Designing a minibinder for putidaredoxin

The target is putidaredoxin: MSQEIILHYKSADGTIRTVDARVGDSVMDTAVQNDVDEVVAECGGSLICATCHVYLDESTAALFAEPDDMELEMLEGVAAERRENSRLSCQLIIKPELAGHTIETPERQ

The starting binder is: SRYRRLMRRVLRRYGYSDRQAERFIRRAERQMRRIARALGLSPREYERLQERMYDWQVRNMRAYHARRQ

None of these binders has been made or tested, so all structures and binding outcomes are predictions.

With methionine in place of the binder's Ile35, is binding stronger or weaker? Weaker, by prediction. Isoleucine lies against target Glu73, Met74, Glu76 and Gly77, while methionine keeps only Glu73 and Met74. A branched side chain on binder helix 2 may fit this target helix better. The starting design remains the incumbent.

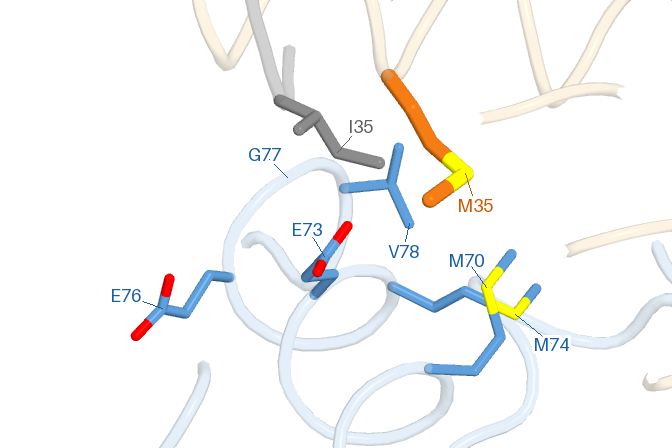
Methionine replaces binder Ile35 near target Glu73, Met74, Glu76 and Gly77, with the old side chain gray, the new one orange and target residues blue. These views use one predicted model apiece and draw its polar contacts as dashes; a bond that most other predictions lack is treated as absent in the text.

Is a design with glutamate in place of Gln20 and alanine in place of Arg27 likely to gain or lose affinity? It is predicted to gain, and becomes the incumbent. On helix 2, position 20 has no lasting target contact either way. Alanine only grazes target Glu42, where arginine rested, and binder Arg23 now meets target Gly44. These contacts do not clearly explain the gain.

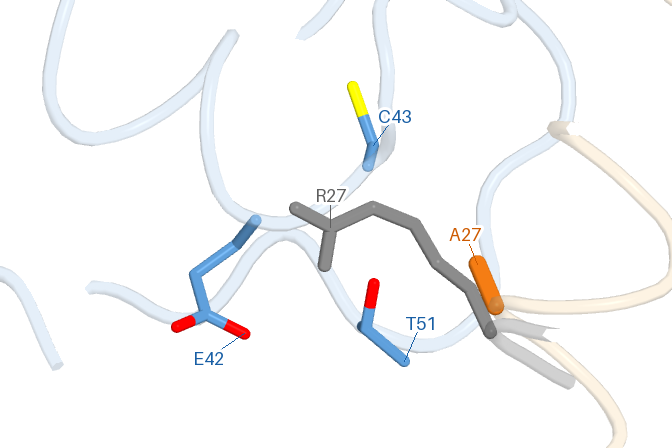
Alanine replaces binder Arg27 near target Glu42, Cys43 and Thr51.

Can leucine in place of Gln31 let a design out-bind the incumbent? No, it is predicted to fall short. Leucine stays against target Ala50 and Met74 but cannot make glutamine's hydrogen bonds to their backbone. Binder Ile35 also loses target Glu76 and Gly77, and binder Arg67 loses its salt bridge to target Asp29, so the cost may lie partly elsewhere.

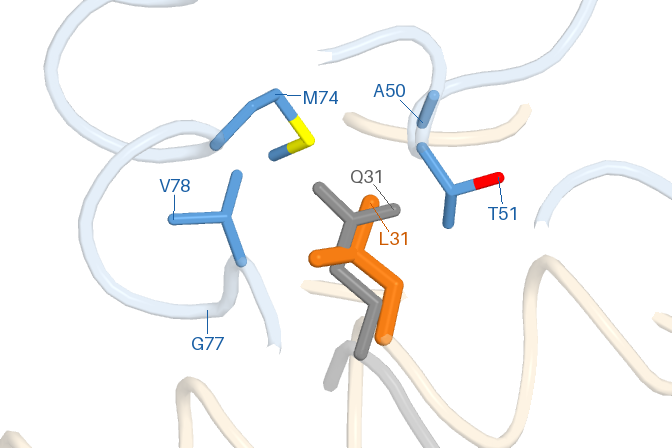
Leucine replaces binder Gln31 near target Ala50, Thr51, Met74 and Gly77.

How does phenylalanine in place of Met53 alter recognition of the target? Predicted recognition worsens sharply. From helix 3, methionine reaches target Ala50 and Met74, whereas the ring meets only Met74. A flexible chain probably suits this space better than a rigid ring.

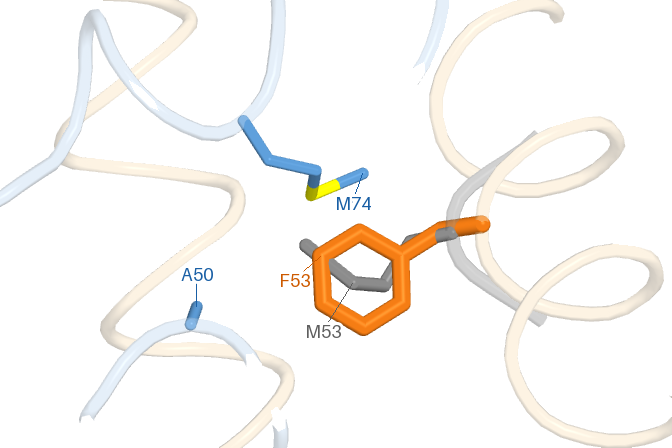
Phenylalanine replaces binder Met53 near target Ala50 and Met74.

How would valine in place of Leu49, with alanine in place of Arg67, change the interaction? It would weaken it greatly in the prediction, leaving no reliable bound arrangement. On the incumbent's helix 3, Leu49 only brushes target Glu73 and Met74, while Arg67 pairs with target Asp29 and hydrogen-bonds to the target backbone at Gly24. Losing those polar links is a plausible cause, but the swaps are not separated.

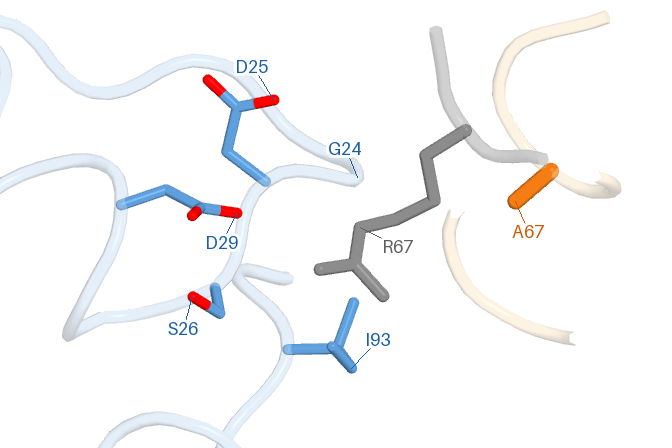
Alanine replaces binder Arg67 near target Gly24 and Asp29.

Does valine in place of Trp56 reduce affinity? Yes, predicted affinity drops steeply. The tryptophan on helix 3 spans target Ala50, Met70, Met74, Leu88 and Gln91, and with valine the binder cannot be placed with confidence. Valine is probably too small to cover this broad, largely nonpolar patch.

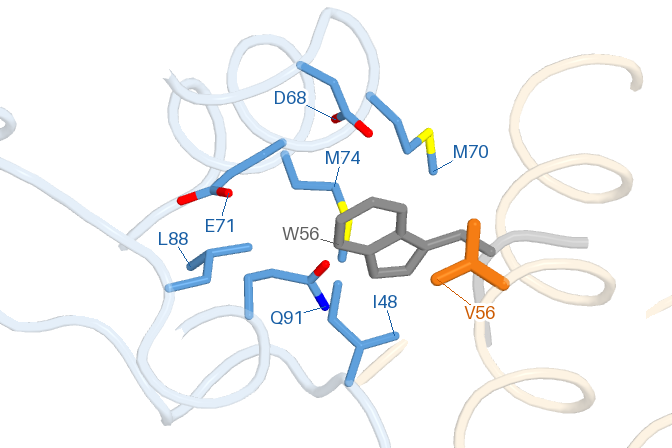
Valine replaces binder Trp56 near target Met70, Met74, Leu88 and Gln91.

Which word fits binding with asparagine in place of Tyr16, isoleucine in place of Gln31 and aspartate in place of Leu49: stronger or weaker? Weaker, as modelled. The binder's loop position 16 loses target Ile48, and position 31 gives up its hydrogen bonds to the target backbone. Binder Asp49 also brings negative charge close to target Glu73, which may repel it. Any of these could contribute.

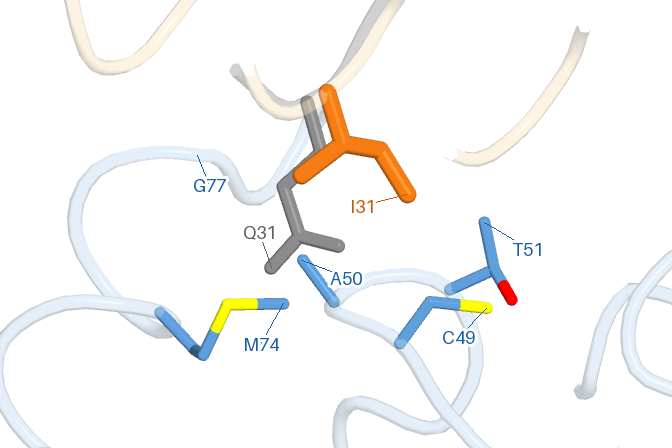
Isoleucine replaces binder Gln31 near target Ala50, Thr51 and Gly77.

Is affinity likely to rise or fall with isoleucine in place of Leu11, lysine in place of Leu39 and asparagine in place of Gln57? It is predicted to rise, and all three swaps enter the incumbent. Lysine on helix 2 keeps leucine's contact with target Glu76 and adds a salt bridge to target Glu73. Neither Ile11 on binder helix 1 nor Asn57 on helix 3 holds a steady target contact here. Charge pairing is a reasonable explanation, though the gain belongs to the set.

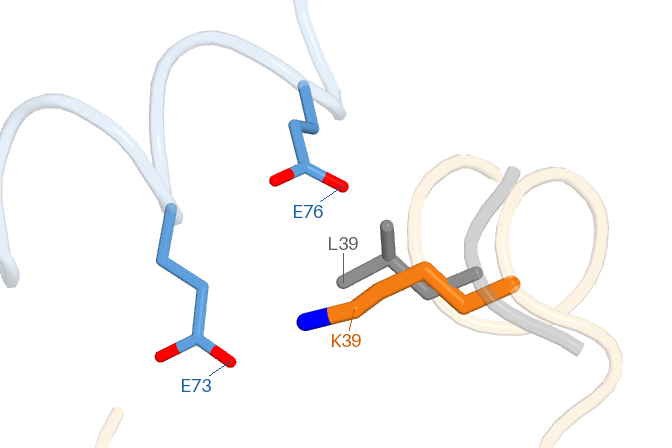
Lysine replaces binder Leu39 near target Glu73 and Glu76.

Can a design with glycine in place of Lys39 out-bind the incumbent? No, its computed binding falls far short. The salt bridge to target Glu73 and the contact with target Glu76 disappear. Glycine may also loosen the binder's helix.

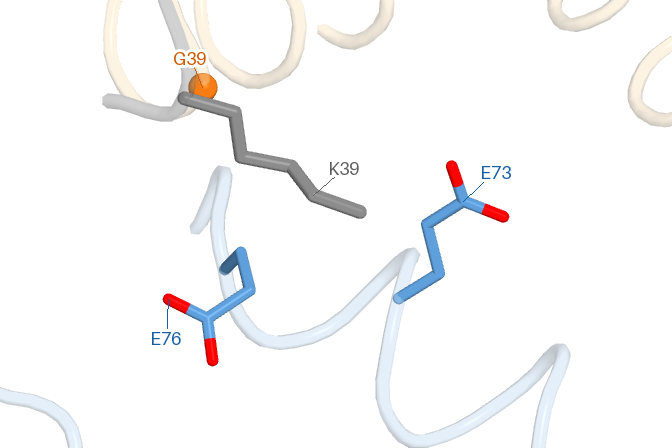
Glycine replaces binder Lys39 near target Glu73 and Glu76.

How does leucine in place of Gln31 alter recognition in the present incumbent? Predicted recognition improves, and the swap is kept. Here glutamine only bonds to the backbone of target Met74 and touches target Gly77, while leucine nestles among target Ala50, Thr51, Met74 and Gly77. Binder Trp56 also gains a hydrogen bond to the backbone of target Cys49. The same swap loses in the earlier design, perhaps because glutamine is more fully engaged there. A swap's value can depend on the sequence around it.

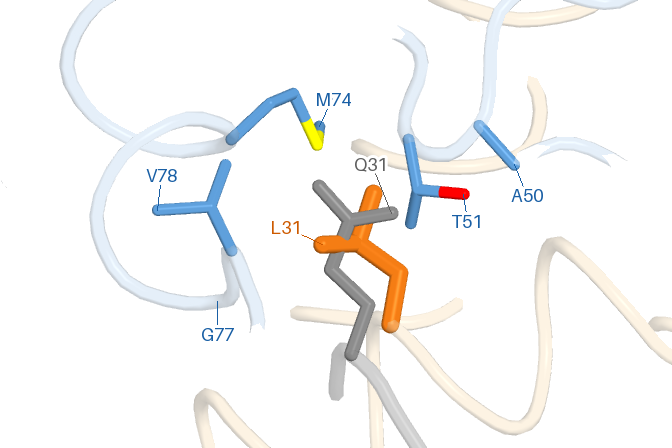
Leucine replaces binder Gln31 near target Ala50, Thr51, Met74 and Gly77.

How would phenylalanine in place of Leu31 change the interaction? It would be expected to weaken it. The ring reaches target Val78 but leaves target Ala50, and binder Trp56 loses its hydrogen bond to target Cys49. The site seems to prefer a smaller side chain.

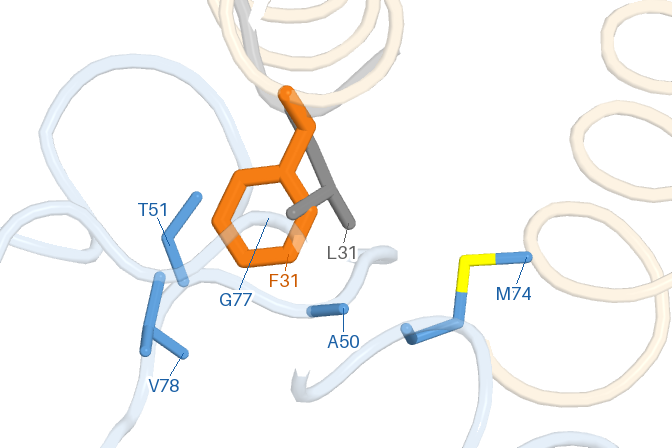
Phenylalanine replaces binder Leu31 near target Ala50, Met74 and Val78.

Do leucine in place of Phe24, glutamine in place of Ala28 and arginine in place of Met61 reduce affinity? Yes, the predicted loss is large. On helix 2, position 24 trades the target loop residues Ser46, Leu47 and Ile48 for Cys43, while Gln28 bonds to the backbone of target Ile48. On helix 3, position 61 lets go of that same isoleucine. Lost nonpolar contact may be responsible, but the whole binder shifts, which blurs the cause.

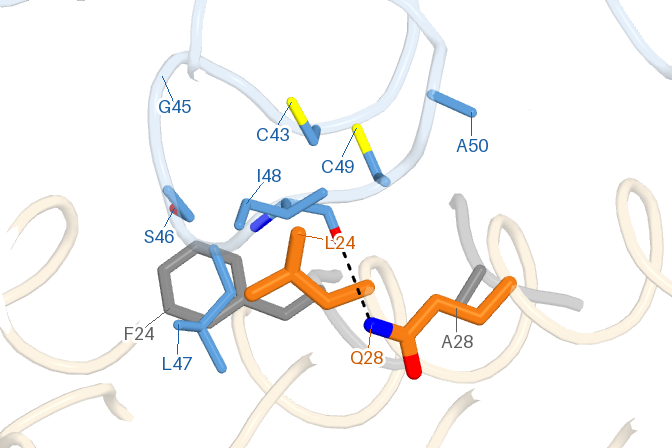
Leucine and glutamine replace binder Phe24 and Ala28 near target Cys43, Ser46, Leu47 and Ile48.

Is binding stronger or weaker with leucine in place of Phe24, glutamate in place of Ile25 and lysine in place of Arg68? Much weaker, by prediction. Leucine misses target Leu47, and glutamate drops isoleucine's faint contact with target Ile48. At the end of helix 3, lysine retains arginine's charge but not its salt bridges to target Asp25 and Asp29. Nonpolar and charged losses may both matter.

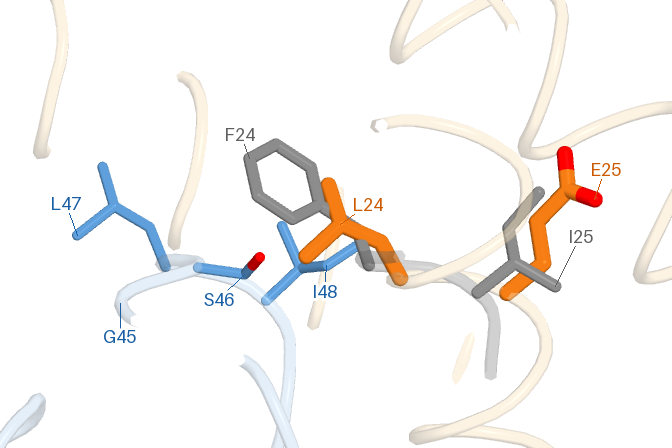
Leucine and glutamate replace binder Phe24 and Ile25 near target Ser46, Leu47 and Ile48.

Is a design with aspartate in place of Met53, arginine in place of Asn57 and lysine in place of Arg67 likely to gain or lose affinity? It is predicted to lose heavily. Aspartate sets a charge against nonpolar target Met74, which is probably costly. Arginine preserves the hydrogen bond that the incumbent's Asn57 now makes to the backbone of target Ile48. Lysine bonds to the backbone of target Gly24 but gives up target Asp29 and Ile93.

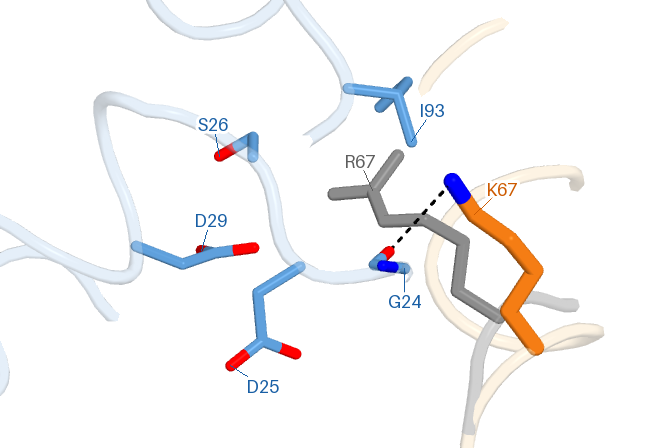
Lysine replaces binder Arg67 near target Gly24, Asp29 and Ile93.

With arginine in place of Lys39 and phenylalanine in place of Leu49, can a design out-bind the incumbent? No, it is predicted to fall well short. Arginine forms a salt bridge with target Glu73, which lysine only skims in this incumbent, and phenylalanine reaches target Met70. Binder Trp56 loses its packing against target Cys49, but the contacts do not readily explain so large a drop.

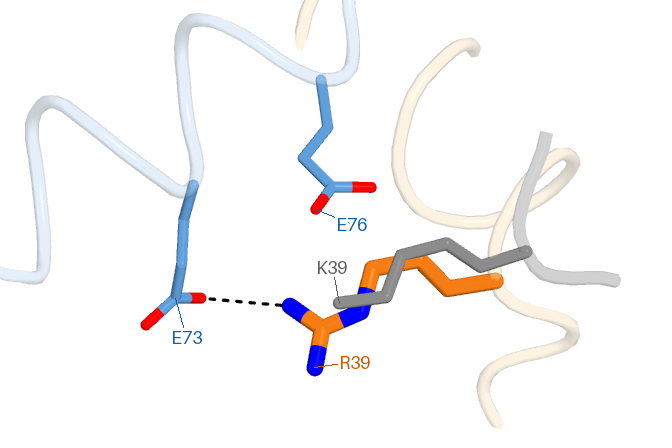
Arginine replaces binder Lys39 near target Glu73 and Glu76.

How do lysine in place of Phe24, tyrosine in place of Asn60 and valine in place of Arg67 alter recognition? Modelled recognition becomes much worse. Tyrosine on helix 3 exchanges a hydrogen bond to target Gln91 for bonds to target Ser26 and Asp29. Lysine bonds to the backbone of target Ser46 but loses target Leu47, and valine leaves target Asp29 and Ile93. The new bonds apparently cannot offset what is removed.

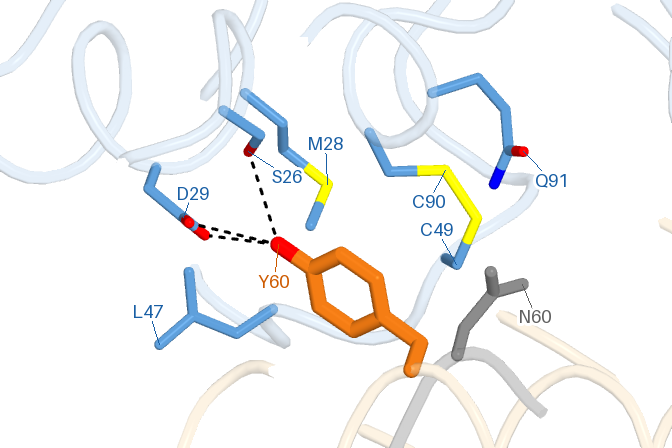
Tyrosine replaces binder Asn60 near target Ser26, Asp29, Cys49 and Gln91.

How would isoleucine in place of Leu31 change the interaction? It likely wouldn't change it, as predicted binding is about equal, and the incumbent keeps leucine. Isoleucine loses target Met74 but retains target Ala50, Thr51 and Gly77, suggesting that a nonpolar side chain of this size is enough here.

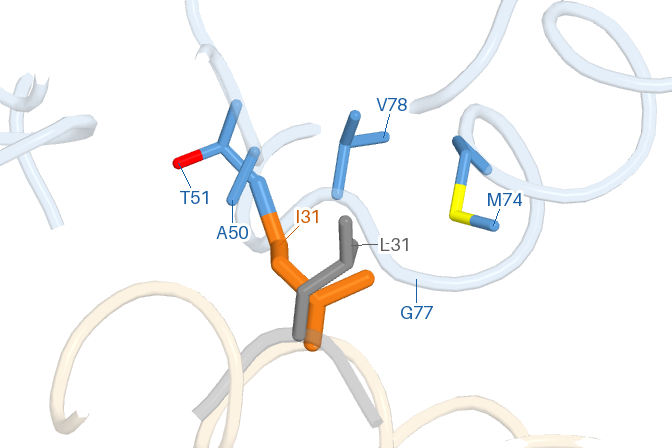
Isoleucine replaces binder Leu31 near target Ala50, Thr51, Met74 and Gly77.

Do threonine in place of Phe24, glutamine in place of Ile25 and tyrosine in place of Arg67 reduce affinity? Yes, computed affinity falls a long way. Threonine hydrogen-bonds to target Ser46 but misses target Leu47, and glutamine makes no lasting contact. Tyrosine turns to target Val23 and Gly24, forfeiting the salt bridge to target Asp29. Losing the phenylalanine ring and the arginine charge together may explain the result.

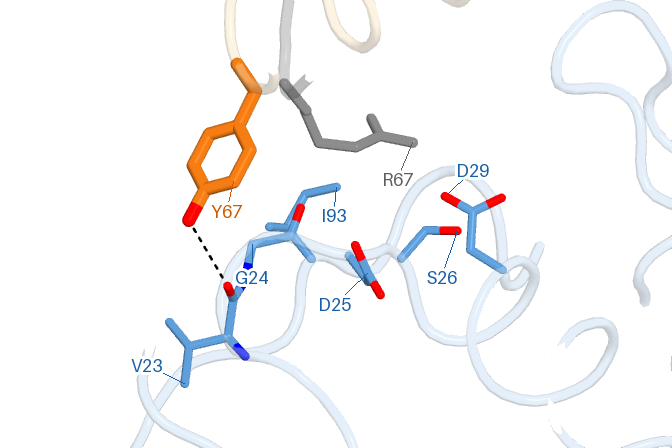
Tyrosine replaces binder Arg67 near target Val23, Gly24, Asp29 and Ile93.

The best design carries Ile11, Glu20, Ala27, Leu31, Lys39 and Asn57, and is predicted to bind far better than the start, with a confidently modelled interface. Its sequence is: SRYRRLMRRVIRRYGYSDREAERFIRAAERLMRRIARAKGLSPREYERLQERMYDWNVRNMRAYHARRQ

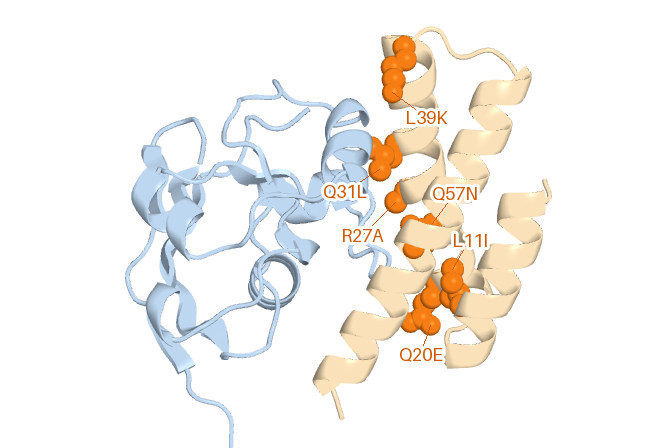
The final complex shows the target in pale blue and the binder in pale orange, with side chains that differ from the start as orange spheres.

Against putidaredoxin, the predictions favor a closely fitted nonpolar center around target Met74. The binder supplies a large aromatic at Trp56, a flexible chain at Met53, a branched one at Ile35 and, once the other retained swaps are present, leucine or isoleucine at position 31. Binder Phe24 appears to suit the target loop from Ser46 to Ile48, although it is only ever replaced alongside other residues.

Around that center, the predictions favor positive side chains facing the target's acids: binder Arg67 and Arg68 near target Asp29, and binder Lys39 near target Glu73. The evidence for charge comes mostly from combined swaps, and the lysine's contact is faint in the best design. They disfavor shrinking binder position 56, rings at 31 or 53, methionine at 35 and glycine at 39, and, less certainly, acids at 49 or 53 and treating lysine and arginine as interchangeable.